# Substitutions in a nanobody against an ArsR-type helix-turn-helix protein

A binder for this site has to cover a patch of leucine, alanine and valine while accommodating the lysines and other polar groups around it. Burying the patch can be favorable, but charged groups and backbone carbonyls need new partners as they lose water. The site is mostly helical and belongs to an HTH arsR-type domain-containing protein from Spirochaetales. All structures and outcomes here are computed, not measured, and real binding may differ.

Target sequence: MEIDFAKGSLILKAIADPTRICIVHILSCDEMCVCDLQEYFKLTQPTLSHHLGQLKAVGVVTSRREGKWMYYSINRDVVKFLTGFLDSVFLPGSECLCRTLETFGTGKETSC

Starting nanobody: EVQLVESGGGLVQAGGSLRLSCVASGIDIEDDLMAWYRQPPGNERDWVATIEGSDTIDADSVKGRFTVSRDNAKNTLYLQMNSLEPEDTATYYCWDSEADIWGQGTLVTVSS

Residues are numbered sequentially along each chain, not by an antibody scheme. Substitutions are always in the binder, and each trial modifies and is compared with the incumbent, the best design so far.

## Trial 1: Ile57Val

Binder Ile57, in CDR2, lies against target Lys7, Leu10, Ile11 and Val58. With valine, the design is expected to be a weaker binder. No reliable pose emerges, so the new contacts are unknown. Valine may keep the constraints of a β-branched residue while covering less of the patch.

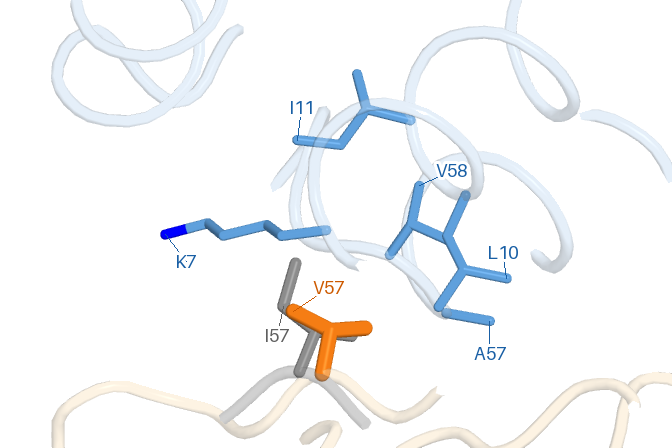
Ile57Val with target Lys7, Leu10, Ile11, Ala57 and Val58; the old side chain is gray, the new one orange and the target blue. Each close-up shows one of several predicted models, with close polar atoms joined by dashes; the text goes by what most predictions agree on, which may be fewer bonds.

## Trial 2: Leu33Ile

Binder Leu33, in CDR1, only grazes target Ala57. Its isomer is expected to give a much weaker binder. The complex cannot be placed with confidence, and so slight a contact does not explain the loss. Branching nearer the backbone may disturb the loop.

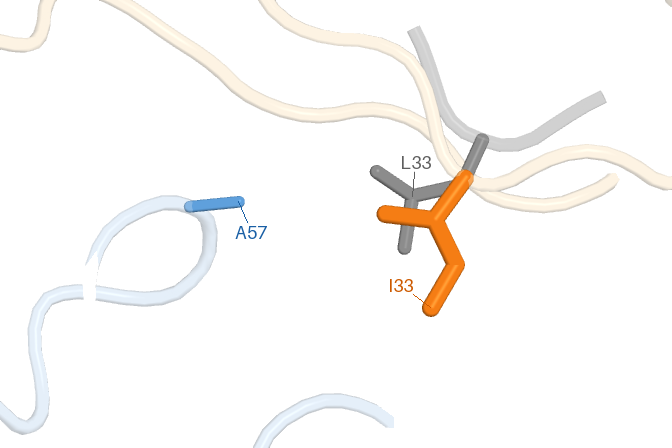
Leu33Ile with target Ala57.

## Trial 3: Glu52Leu

In CDR2, Glu52 rests on target Leu10 and forms a salt bridge with target Lys13. Leucine here is expected to make a weaker binder. The pose becomes uncertain. A hydrocarbon could suit Leu10, but it offers nothing to the lysine's charge, which may account for the loss.

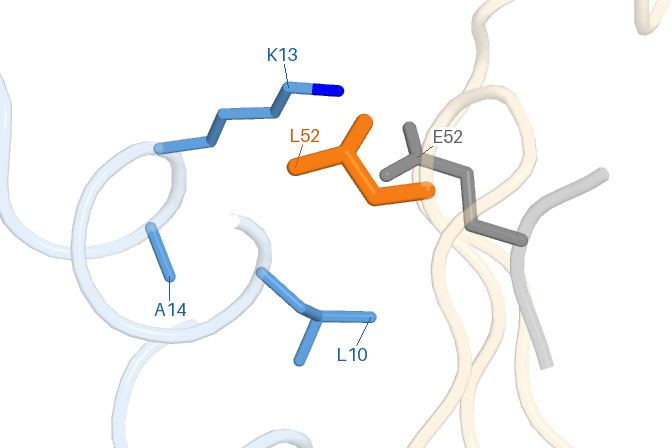
Glu52Leu with target Leu10, Lys13 and Ala14.

## Trial 4: Thr56Ile

Thr56, also in CDR2, has marginal contact with target Leu10. The isoleucine variant is expected to be a weaker binder. It has no dependable pose, and the original contact leaves the cause unclear.

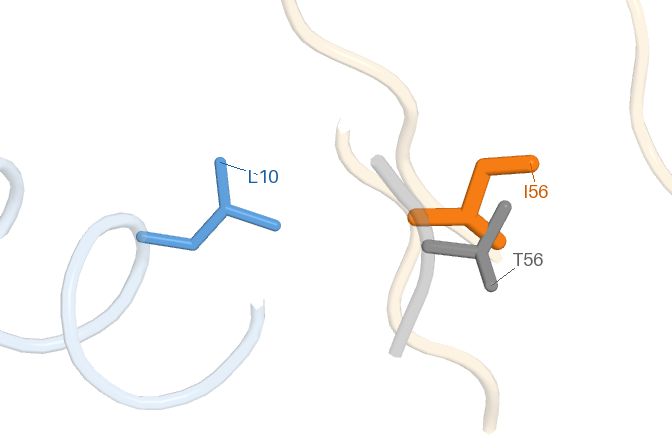
Thr56Ile with target Leu10.

## Trial 5: Leu33Phe

An aromatic ring replaces binder Leu33, which brushes target Ala57. A much weaker binder is expected. Again the binding mode is unresolved. Since isoleucine also fares badly, hydrophobicity alone seems insufficient, and leucine's shape may matter.

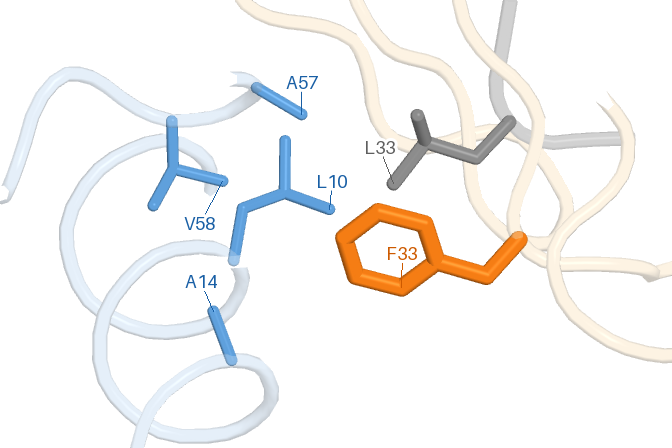
Leu33Phe with target Leu10, Ala14, Ala57 and Val58.

## Trial 6: Thr50Ser

Thr50, in CDR2, hydrogen-bonds to the backbone of target Ala57. With serine, the design is expected to be a stronger binder, and it becomes the incumbent.

Serine keeps the hydrogen bond. In CDR3, Trp95 gains contact with target Gln54 and Ser97 hydrogen-bonds to it, although binder Glu52 loses its salt bridge to target Lys13. Removing the methyl group plausibly lets the surfaces settle differently while preserving the useful hydroxyl.

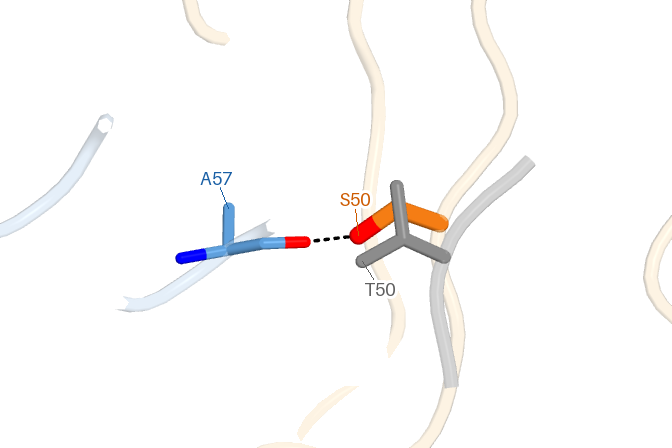
Thr50Ser with target Ala57.

## Trial 7: Glu52Ser

Binder Glu52 now lies against target Leu10 without a salt bridge. Shortening it to serine is expected to yield a weaker binder. Ser52 hardly reaches target Leu10 and Lys13, and the bond from binder Ser97 to target Gln54 disappears. Serine probably supplies too little surface and, like leucine, lacks a charge to complement the nearby lysine.

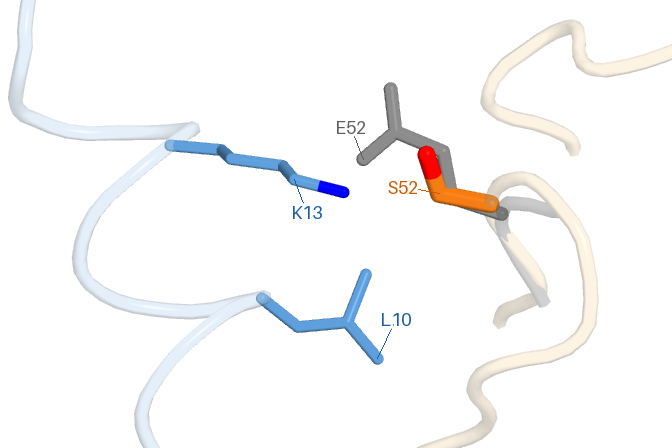
Glu52Ser with target Leu10 and Lys13.

## Trial 8: Glu52Asp/Glu98Lys/Asp100Glu

Glu52 contacts target Leu10. In CDR3, Glu98 has no persistent partner, while Asp100 touches and hydrogen-bonds to target His50. The triple variant is expected to be a stronger binder, and all three substitutions are carried forward.

Asp52 keeps the Leu10 contact and restores the salt bridge to target Lys13. Glu100 retains both interactions with His50, and Lys98 finds no steady partner. Framework Glu44 gains contact with target Arg64 and a hydrogen bond to the backbone of target Arg65, but leaves target Met70. Binder Trp95 and Ser97 lose target Gln54. The restored ion pair may help, but no single substitution can be credited.

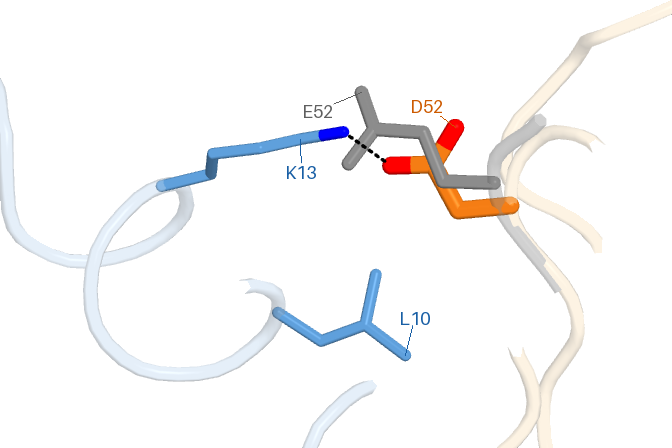
Glu52Asp with target Leu10 and Lys13.

## Trial 9: Leu33Glu

Binder Leu33 now sits against target Ala57. Glutamate in its place is expected to produce a much weaker binder. No trustworthy pose is found. Burying a carboxylate beside a methyl group would be costly, and this adds to the evidence that the position needs leucine's particular fit.

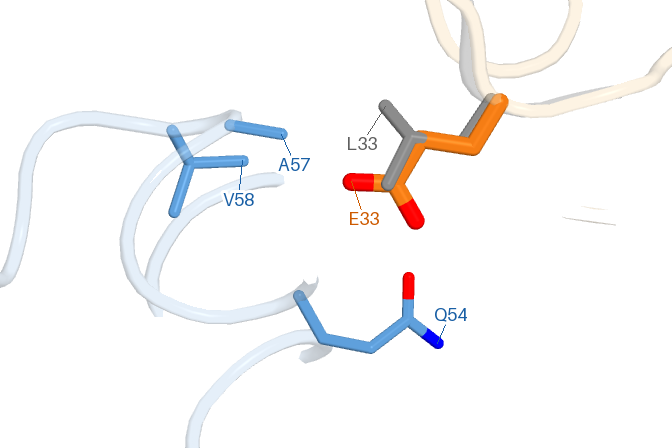
Leu33Glu, laid onto the earlier design's pose, with target Gln54, Ala57 and Val58.

## Trial 10: Ile57Gly

This substitution removes the binder side chain that touches target Lys7, Leu10, Ile11 and Val58. The result is expected to be a stronger binder and becomes the incumbent.

Gly57 only skims Lys7 and Leu10, but contacts form elsewhere. Binder Ala35 meets target Ala57, and framework Tyr37 hydrogen-bonds to that alanine's backbone. Binder Ser50 takes up contact with Leu10 as Asp52 gives it up. Glycine may allow a closer approach or a backbone conformation unavailable to isoleucine and valine, although valine was tested in an earlier background.

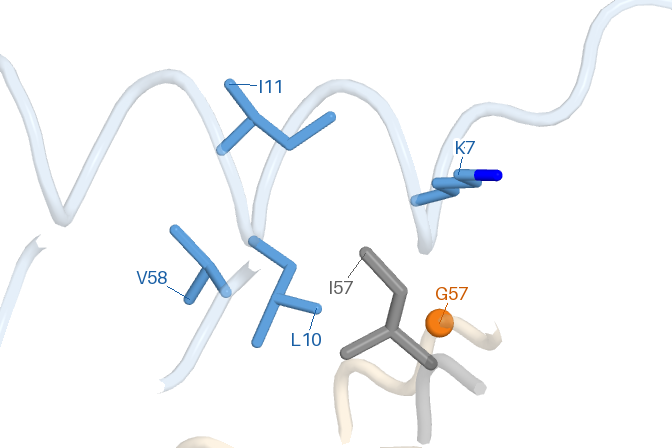
Ile57Gly with target Lys7, Leu10, Ile11 and Val58.

## Trial 11: Ser50Thr/Asp52Glu/Gly57Leu

Binder Ser50 touches target Leu10 and bonds to the backbone of target Ala57. Asp52 lies against target Lys13 and hydrogen-bonds to it through its own backbone, while Gly57 skims target Lys7 and Leu10. Enlarging all three is expected to give a much weaker binder. The pose is undetermined. Crowding along CDR2 is plausible, but the individual effects cannot be separated.

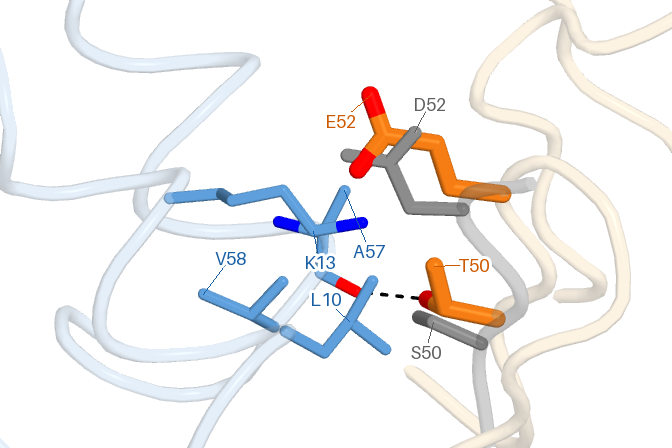
Ser50Thr/Asp52Glu with target Leu10, Lys13, Ala57 and Val58.

## Trial 12: Ser50Thr/Gly57Ala/Lys98Glu

Binder Ser50 engages target Leu10 and Ala57, Gly57 grazes target Lys7 and Leu10, and Lys98 has no stable contact. Together, the substitutions are expected to make a much weaker binder.

Thr50 keeps the hydrogen bond, binder Ala57 meets target Lys7, and Glu98 remains unpartnered. Binder Tyr37 bonds to the backbone of target Lys56, Asp52 regains target Leu10, and Asp60 forms a salt bridge with Lys7. However, binder Leu33 and Ala35 leave target Ala57, and the backbone bond from Asp52 to target Lys13 is lost. Either added methyl group could be displacing the binder.

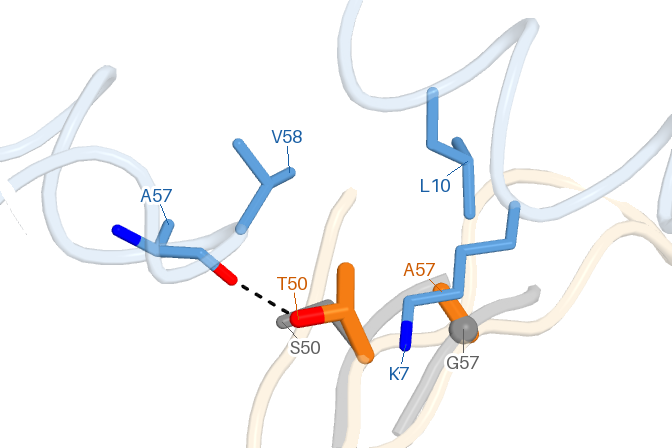
Ser50Thr/Gly57Ala with target Lys7, Leu10, Ala57 and Val58.

## Trial 13: Glu100Thr

Binder Glu100 rests against target His50 and hydrogen-bonds to it. The threonine variant is expected to be a weaker binder. Thr100 makes no lasting contact with the target, probably because it is too short and lacks a carboxylate to engage the imidazole.

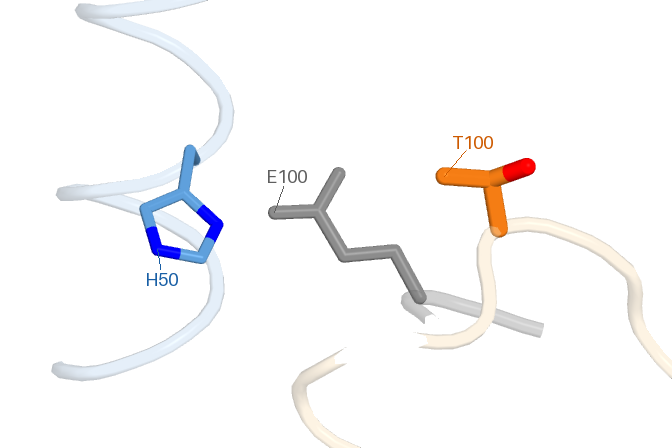
Glu100Thr with target His50.

## Trial 14: Ser50Thr/Asp55Leu/Glu100Asp

Asp55, in CDR2, touches target Ala6, Leu10 and Lys13, hydrogen-bonds to target Ser9 and forms a salt bridge with Lys13. Ser50 engages target Leu10 and Ala57, and Glu100 engages target His50. A much weaker binder is expected from this combination.

Leu55 contacts Ala6, Ser9 and Leu10 but loses both polar interactions, and Asp100 no longer holds His50. Thr50 keeps serine's contacts, and binder Asp60 pairs with target Lys7. Once more, binder Leu33 and Ala35 leave target Ala57, and Asp52 loses its backbone bond to Lys13. Any of these losses could contribute.

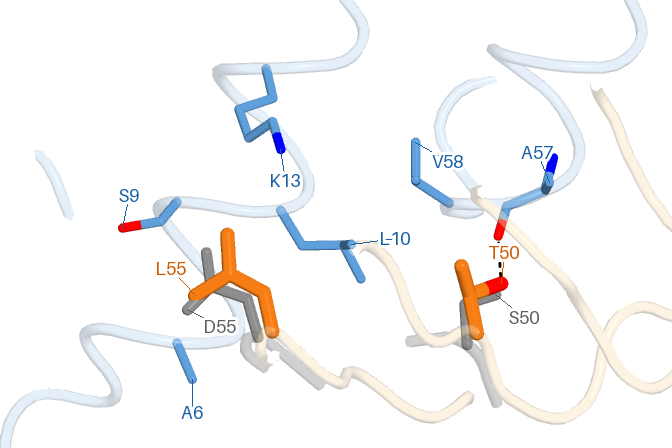
Asp55Leu/Ser50Thr with target Ala6, Ser9, Leu10, Lys13, Ala57 and Val58.

## Trial 15: Leu33Arg/Asp52Glu/Glu100Arg

In the incumbent, Leu33 contacts target Gln54 and Ala57, Asp52 engages target Lys13, and Glu100 bonds to target His50. This variant is expected to be a much weaker binder.

The nanobody adopts a different pose. Arg33 meets target Cys33, Trp69 and Tyr71 and pairs with target Asp36. Glu52 hydrogen-bonds to Trp69, while Arg100 forms salt bridges with target Asp30 and Asp36. The arginines may suit this acidic surface better than the original site, but the new interactions do not appear to compensate.

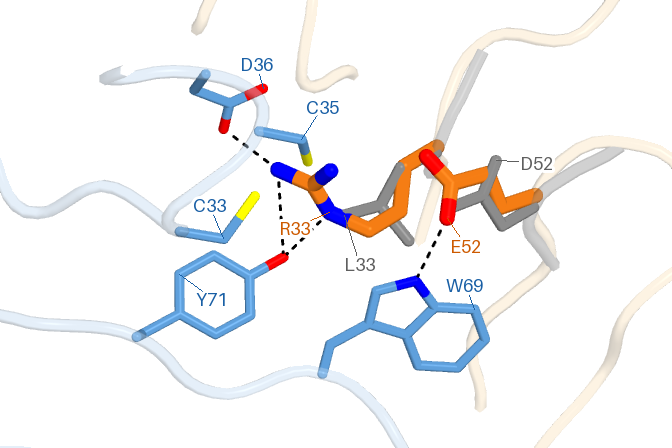
Leu33Arg/Asp52Glu, with the old binder laid onto the new pose, beside target Cys33, Cys35, Asp36, Trp69 and Tyr71.

## Trial 16: Ser50Thr

Only binder Ser50 changes, a residue that touches target Leu10 and bonds to the backbone of target Ala57. Threonine is expected to give a much weaker binder.

Thr50 keeps both interactions and also presses against Ala57. Yet binder Leu33 and Ala35 lose that alanine, and Asp52 loses its backbone bond to target Lys13. The methyl group seems to act as a wedge. Ser50Thr alone reproduces the losses shared by trials 12 and 14, so those trials and trial 11 say little about their other substitutions.

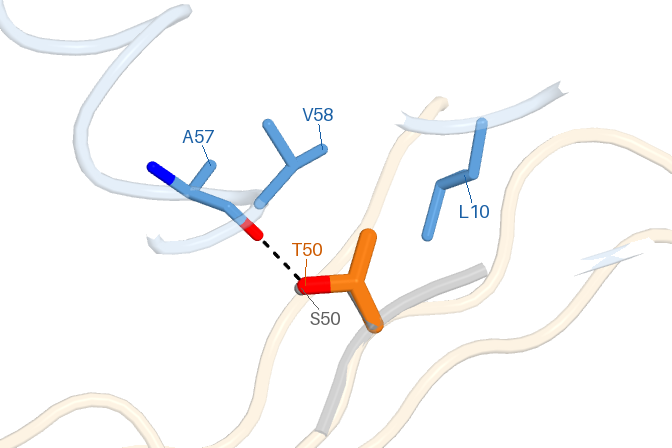
Ser50Thr with target Leu10, Ala57 and Val58.

## The final design and what the target favors

The best design comes from trial 10 and carries Thr50Ser/Glu52Asp/Ile57Gly/Glu98Lys/Asp100Glu. It is expected to be a much stronger binder than the starting nanobody, with moderate confidence in the predicted interface.

Final sequence: EVQLVESGGGLVQAGGSLRLSCVASGIDIEDDLMAWYRQPPGNERDWVASIDGSDTGDADSVKGRFTVSRDNAKNTLYLQMNSLEPEDTATYYCWDSKAEIWGQGTLVTVSS

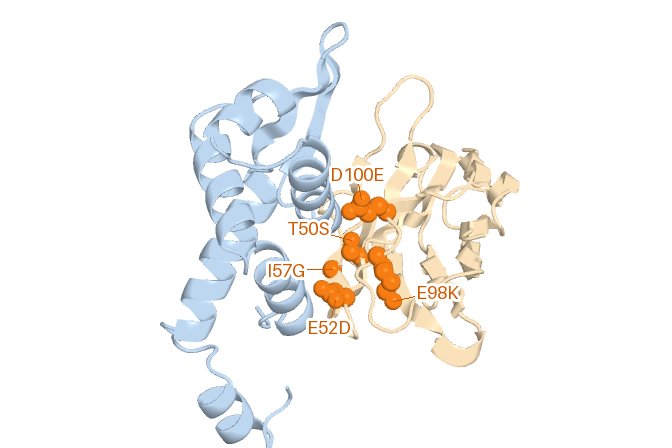
The final complex, with the target pale blue, the binder pale orange and side chains that differ from the start as orange spheres.

The predictions favor a close fit around target Ala57. Binder Leu33, Ala35, Trp47 and Trp95 surround it, while Tyr37, Trp47 and Ser50 hydrogen-bond to its backbone. The best-supported choices are leucine at binder position 33, serine at 50 and glycine at 57, which accompanies backbone hydrogen bonds from binder Thr56 and Asp58 to target Lys7.

Around this core, the predictions favor acidic side chains: Asp52 and Asp55 beside target Lys13, and Glu100 reaching target His50. The case for Asp55 rests mainly on its contacts. Lys98 has no demonstrated role, and binder Asp60 remains near the like charge of target Asp77.

The changes to avoid are a methyl branch at binder position 50, isoleucine, phenylalanine or glutamate at 33, isoleucine at 56, and neutral replacements for the acids at 52 and 100. In these models, room for the surfaces to meet appears to matter more than added hydrophobic bulk.